# Designing a minibinder against a phage tail protein

The target is a phage tail protein from Enterobacteriaceae.

Target sequence: MNKKYALVENNVVVNTTLWDGVSQWSPENGIAIPAGNDVGIGWLYADGVFTDPDINDPDLTNEEKRKNALLILSVEYKNDITELNTAWLSAAVSDGINKTSKKDAVIAQINERKTKYSTDRAAIIAQYPEE

Starting binder sequence: SDEELEEFLEEYARTVLKRLGFSDDKINKIIKDLREVYKEYKEFFKKLIGPEGEVEPNDPEKVFEIILNNLIKKYKKQ

A model of the two together, with the target as the first chain:
Amino acid sequence: MNKKYALVENNVVVNTTLWDGVSQWSPENGIAIPAGNDVGIGWLYADGVFTDPDINDPDLTNEEKRKNALLILSVEYKNDITELNTAWLSAAVSDGINKTSKKDAVIAQINERKTKYSTDRAAIIAQYPEE
Amino acid sequence: SDEELEEFLEEYARTVLKRLGFSDDKINKIIKDLREVYKEYKEFFKKLIGPEGEVEPNDPEKVFEIILNNLIKKYKKQ
Repeated sequence: MNKKYALVENNVVVNTTLWDGVSQWSPENGIAIPAGNDVGIGWLYADGVFTDPDINDPDLTNEEKRKNALLILSVEYKNDITELNTAWLSAAVSDGINKTSKKDAVIAQINERKTKYSTDRAAIIAQYPEE
Repeated sequence: SDEELEEFLEEYARTVLKRLGFSDDKINKIIKDLREVYKEYKEFFKKLIGPEGEVEPNDPEKVFEIILNNLIKKYKKQ
């Protein structure tokens, strides 16, 4: 029976997957840890405990809030770019040598996503200044 | 070496295609397309994804597999 596992890199959940725990499989990076259904991308993992980061937690400094928000943003960006990278490869096969129309459409999506990342990153830095 | 890995992956791809029943002429055509797409991908990744993103290049084995699977689908429809 497949159960939910969190894929953890640098103390952060970067993805989740269903795995039976016994089939030959492992993540490319980090570790796979059994996780409850409520655990999501961006959660923190330390000392055997998953924590949903609450950026409004009064016990966190602005620096800690900024670091957590930037890490979550980076994970989301990495996942989105990976999907678009795969889409580009599919488009390249479909276009062939003499066409660029499908490749160009994916490139436009990539550029749009990069702009969003830069904007969101700047907004986080402005929202959580150093104390 | 990168060249040795690419040659290994191409021979693996030929083995897969032969097992799937493609003719030698079709296999050669598919492998030519695979080489061309992979070459274009390396230039694409350098220009668009690497410098601004925090994304590492995909593993060559994974890239070859994605390209090969798409080519199999394309040539089975012919």

All structures and binding effects here are computed, not measured, and may be mistaken.

## Step 1: F44D and N70I

Problem: How does the starting binder respond to F44D in helix 2 and N70I in helix 3?

Solution: Predicted binding is much weaker. Phe44 lies against the target's Trp88, Ile107 and Ile110, while the short, charged aspartate reaches only Trp88. Ile70 adds contact with target Leu89 but cannot hydrogen-bond to Ser90 as asparagine does. Either loss could matter, and the start remains the working design.

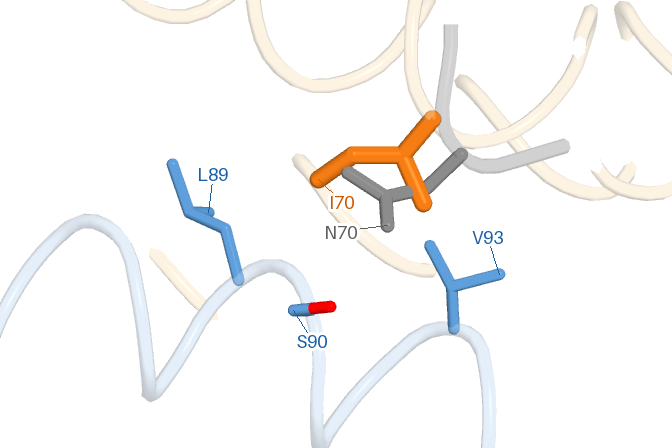
N70I beside target Leu89, Ser90 and Val93, with the old side chain gray, the new one orange and target residues blue. Dashes in these pictures mark polar contacts in a single prediction; the text counts only contacts that most of the models share.

## Step 2: L48Y and E52V

Problem: What do L48Y and E52V do in helix 2?

Solution: Predicted binding is improved, and both mutations enter the working design. Tyr48 preserves leucine's contact with target Ile107 and its backbone hydrogen bond to Lys114. Glu52 only grazes Lys114, whereas valine rests against the target's Tyr77 and Tyr117. That nonpolar contact may explain the gain, though neither mutation is tested alone.

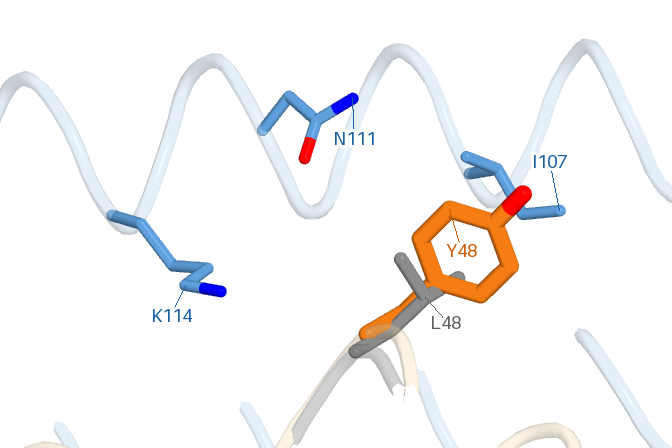
L48Y with target Ile107, Asn111 and Lys114.

## Step 3: P51D and E54F

Problem: What follows from P51D in helix 2 and E54F in the adjoining loop?

Solution: The predicted effect is positive, and both are carried forward. Pro51 has no lasting target contact, but aspartate forms a salt bridge with Lys114. Glu54 merely brushes target Lys78, while phenylalanine covers Ser74, Tyr77 and Lys78. Binder Tyr41 also gains a hydrogen bond to target Asn85. These additions seem to outweigh losses such as Val52's contact with Tyr117.

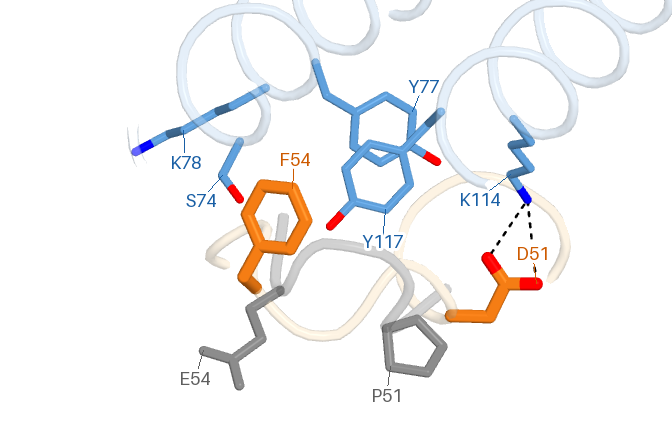
E54F and P51D with target Ser74, Tyr77, Lys78, Lys114 and Tyr117.

## Step 4: D59N and I67L

Problem: Does the loop mutation D59N, paired with I67L in helix 3, make a difference?

Solution: Predicted binding is essentially unchanged, so the working design stands. Neither residue at 59 steadily touches the target, and leucine meets target Leu89 just as the similarly sized isoleucine does.

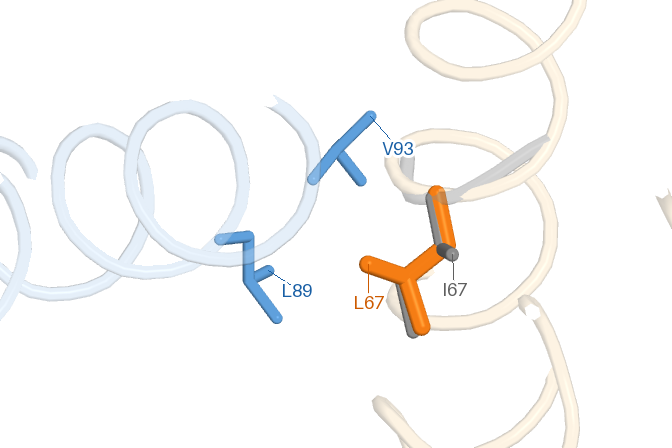
I67L near target Leu89 and Val93, with the old binder laid onto the new pose.

## Step 5: E40L and F44L

Problem: How do two leucines, E40L and F44L, fare in helix 2?

Solution: The pair is computed to be highly unfavorable and is dropped. Leu40 still touches target Trp88 but lacks glutamate's salt bridge to Lys103. Leu44 retains Trp88 and Ile107 while losing Asn85 and Ile110. Nonpolar character alone apparently cannot replace the charge and the ring together.

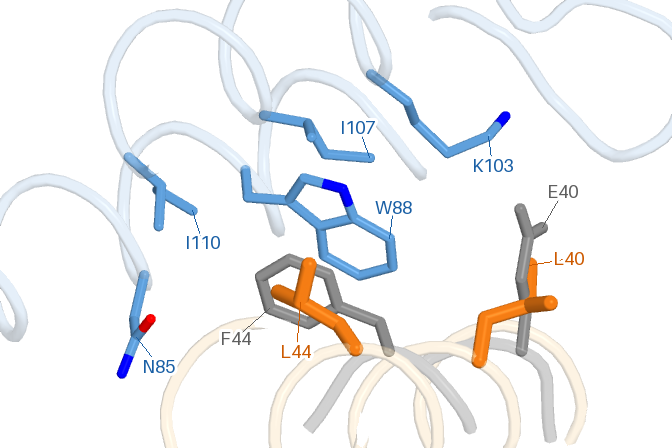
F44L and E40L with target Asn85, Trp88, Lys103, Ile107 and Ile110.

## Step 6: E40A and F44S

Problem: What if the same positions take E40A and F44S?

Solution: Predicted binding is sharply reduced, and neither is kept. Alanine hardly reaches target Trp88 and offers Lys103 no charge. Of phenylalanine's partners, serine holds only Trp88, probably leaving the neighboring isoleucines poorly covered.

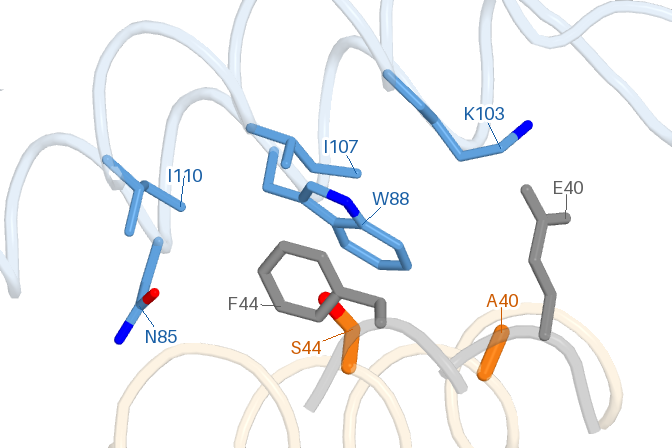
F44S and E40A with target Trp88, Lys103, Ile107 and Ile110.

## Step 7: E40K and Y41L

Problem: What comes of the adjacent mutations E40K and Y41L?

Solution: The predicted effect is strongly negative, and the pair is discarded. No reliable binding arrangement emerges, so the new contacts are unknown. Lysine might repel target Lys103, and leucine cannot supply tyrosine's hydrogen bond to Asn85.

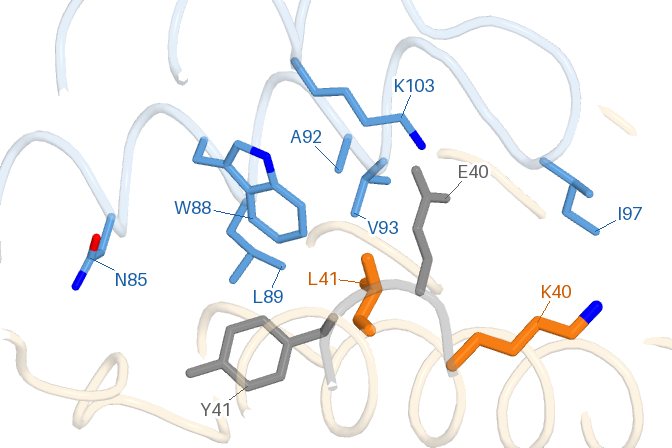
Y41L and E40K with target Asn85, Trp88, Leu89 and Lys103.

## Step 8: F44W and L71W

Problem: What happens with a tryptophan in each of helices 2 and 3, through F44W and L71W?

Solution: Predicted binding is far weaker, and the working design stays. Trp44 keeps all of phenylalanine's partners, and Trp71 meets target Val93 as leucine does. Elsewhere, binder Glu40 loses packing against Lys103 and Ile49 against Asn85, while other contacts form. Crowding is possible, but the contacts do not explain so large a drop.

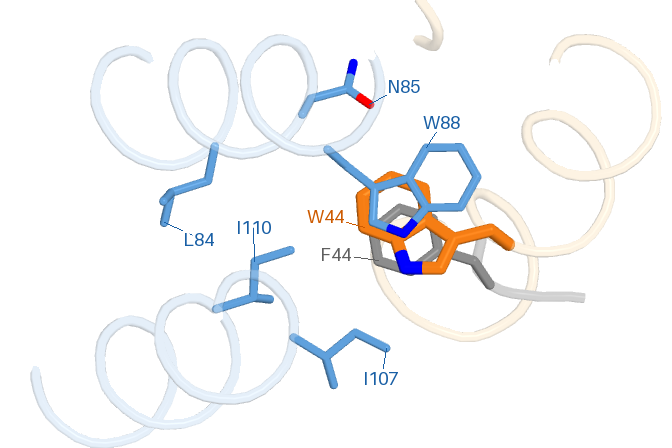
F44W with target Asn85, Trp88, Ile107 and Ile110.

## Step 9: E36S and F45Y

Problem: How do E36S and F45Y in helix 2 affect the design?

Solution: The predicted effect is roughly neutral, and neither is adopted. Serine gives up only a glancing contact with target Ile97, and either ring at 45 just skims Asn85. Both positions appear peripheral.

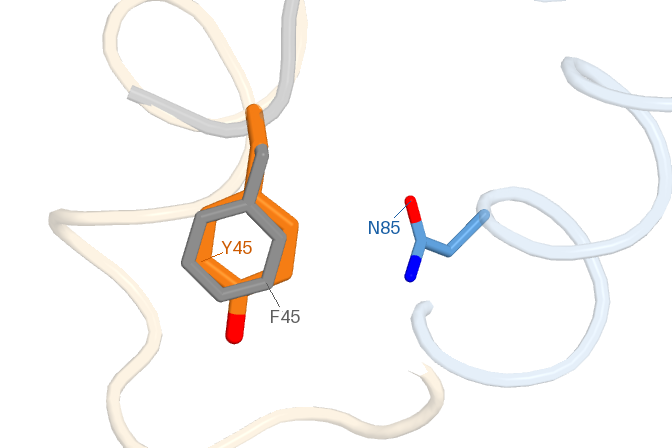
F45Y near target Asn85, with the old binder laid onto the new pose.

## Step 10: F44Q and N58Y

Problem: What results from F44Q together with N58Y in the loop?

Solution: The combination is computed to be very unfavorable and is set aside. Asn58 scarcely meets the target, whereas tyrosine contacts Thr82 and Asn85 and hydrogen-bonds to Thr86. Polar Gln44, however, keeps only target Trp88. The new loop contacts apparently cannot make up for the missing phenylalanine.

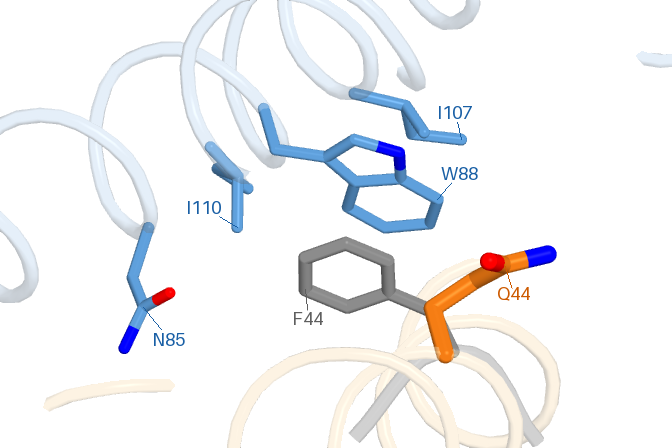
F44Q with target Asn85, Trp88, Ile107 and Ile110.

## Step 11: D33E and E61R

Problem: Do D33E in helix 2 and E61R in helix 3 alter the picture?

Solution: Predicted binding is about the same, and the working design is retained. Neither position contacts the target consistently, before or after, which may be why even a charge reversal is tolerated.

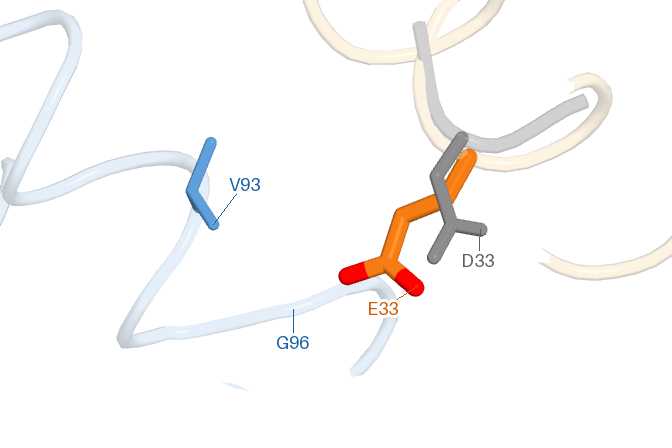
D33E near target Val93 and Gly96.

## Step 12: Y41M and F54Y

Problem: How does the binder take Y41M in helix 2 with F54Y in the loop?

Solution: Predicted binding is greatly reduced, so both are left behind. Methionine keeps target Trp88 and Leu89 but loses Asn85, hydrogen bond included. Tyr54 holds Lys78 while letting go of Ser74 and Tyr77. Binder Tyr48 also loses its hold on Ile107 and Lys114, suggesting a wider disturbance.

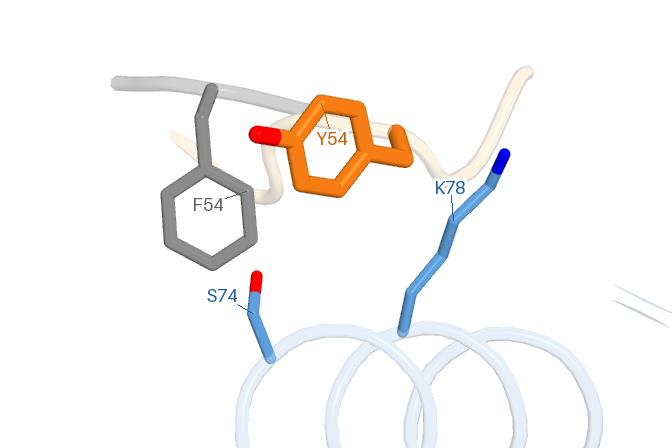
F54Y near target Ser74 and Lys78, with the old binder laid onto the new pose.

## Step 13: Y41M and F54N

Problem: What if Y41M is paired with F54N instead?

Solution: Predicted binding is nearly unchanged from the working design, which stays. Met41 again loses target Asn85, but binder Phe45 and Val55 now touch it. Asn54 trades the ring's packing for a backbone hydrogen bond to target Lys78. This variant differs from the previous one only at 54, so tyrosine there accounts for the gap between them, perhaps because its hydroxyl fits poorly.

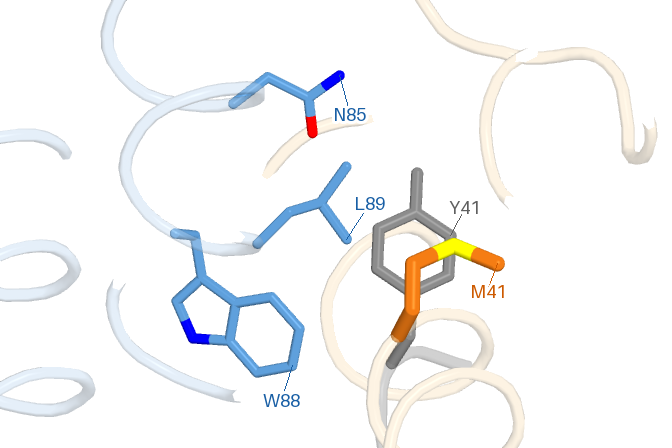
Y41M with target Asn85, Trp88 and Leu89.

## Step 14: E40V and L71K

Problem: What is the effect of E40V in helix 2 and L71K in helix 3?

Solution: The predicted effect is heavily negative, and neither is kept. Valine touches target Trp88 but forfeits the Lys103 salt bridge. Lys71 still meets target Val93, bringing a charge to a nonpolar contact, and binder Asn70 loses its hydrogen bond to Ser90. Either mutation could be responsible.

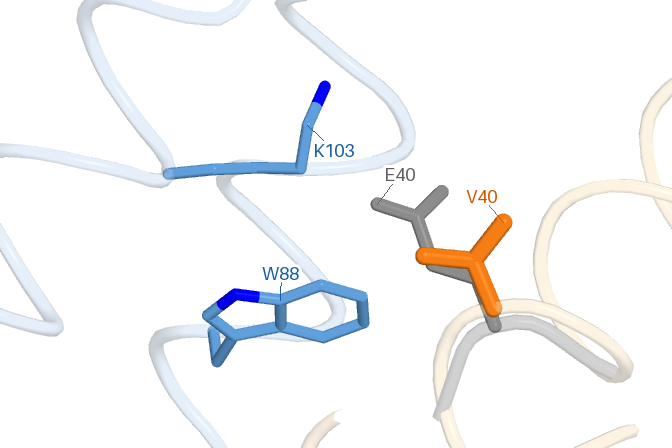
E40V with target Trp88 and Lys103.

## Step 15: F44V and Y48D

Problem: What do F44V and Y48D do, one helical turn apart?

Solution: Predicted binding is much weaker, and the pair is dropped. Val44 keeps only target Trp88, and Asp48 loses both Ile107 and the backbone bond to Lys114. The binder shifts, with its Phe45 settling against Asn85, Trp88 and Ile110, seemingly an inadequate substitute for the two lost rings.

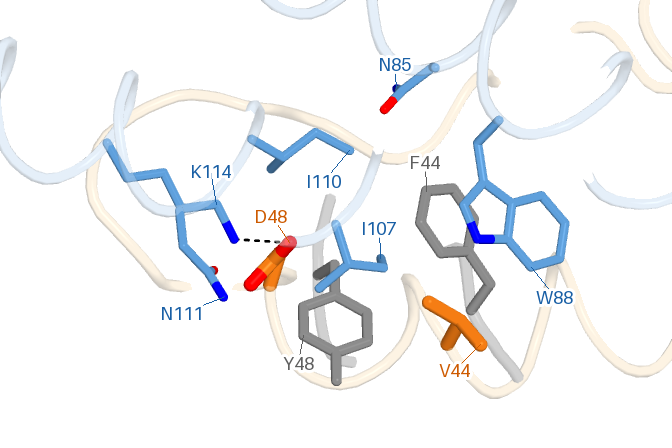
F44V and Y48D with target Trp88, Ile107, Ile110 and Lys114.

## Step 16: I49K and I66G

Problem: How do I49K in helix 2 and I66G in helix 3 fare?

Solution: They are computed to be strongly unfavorable and are not adopted. Ile49 rests on the target's Ile81 and Asn85, and Ile66 on Thr86 and Leu89, but neither replacement holds a stable contact. Lysine's charge likely suits Ile81 poorly, while glycine has no side chain and may loosen its helix.

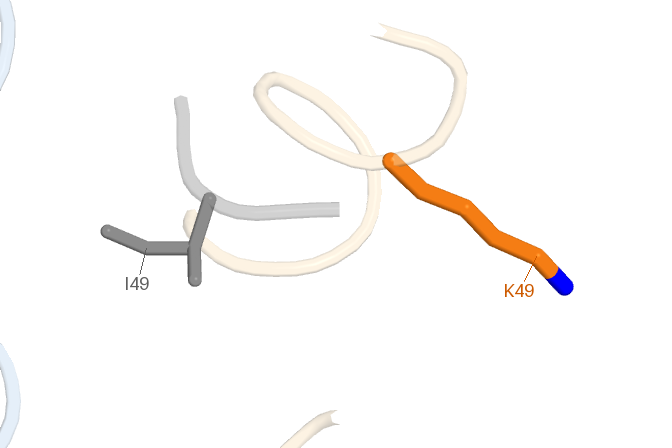
I49K with the old binder laid onto the new pose and no target residue close enough to draw.

## Step 17: Y41W and F44H

Problem: What comes of exchanging rings through Y41W and F44H?

Solution: Predicted binding is reduced, and the working design stays. Trp41 keeps tyrosine's packing partners but loses the hydrogen bond to target Asn85. His44 forms its own bond to Asn85 and keeps Trp88, yet misses Ile107 and Ile110. The smaller, polar ring probably suits that nonpolar patch less well.

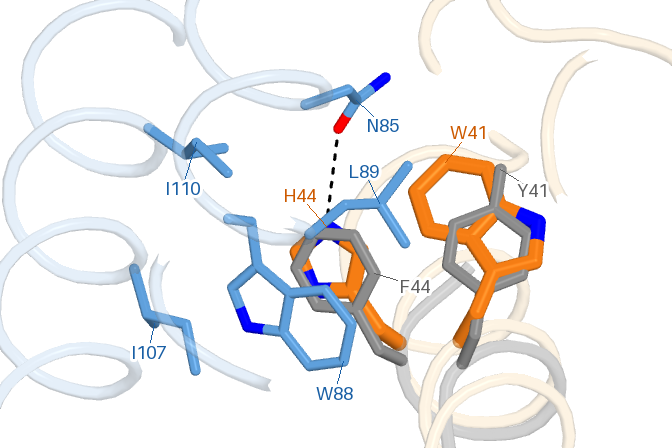
F44H and Y41W with target Asn85, Trp88, Leu89, Ile107 and Ile110.

## What the target wants

The best design comes from step 3 and carries L48Y, P51D, E52V and E54F. Its predicted binding is stronger than the start's, and its modelled interface is confident.

Final binder sequence: SDEELEEFLEEYARTVLKRLGFSDDKINKIIKDLREVYKEYKEFFKKYIGDVGFVEPNDPEKVFEIILNNLIKKYKKQ

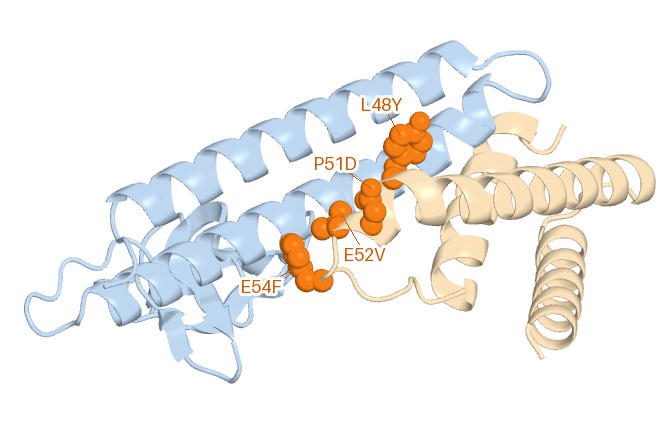
The final complex, with the target pale blue, the binder pale orange and side chains that differ from the start as orange spheres.

In helix 2, the predictions favor phenylalanine at 44, against target Trp88, Ile107 and Ile110, and glutamate at 40, opposite Lys103. Every variant replacing either fares worse, though always with a second mutation. They also favor tyrosine at 48 by Ile107, aspartate at 51 by Lys114, and nonpolar residues at 49 and 52 against Ile81 and Tyr77. Binder Tyr41 and Phe54 make useful-looking contacts, but methionine and asparagine can replace them together.

In helix 3, the favored pattern is aliphatic side chains at 63, 66, 67 and 71 along target Leu89 and Val93, with Asn70 hydrogen-bonding to Ser90 and Lys74 to the backbone of Val93.

The predictions argue against shrinking or adding polarity at 44, removing the acid at 40, putting charges on nonpolar contacts, introducing tryptophan at both 44 and 71, and placing tyrosine at 54 alongside Met41.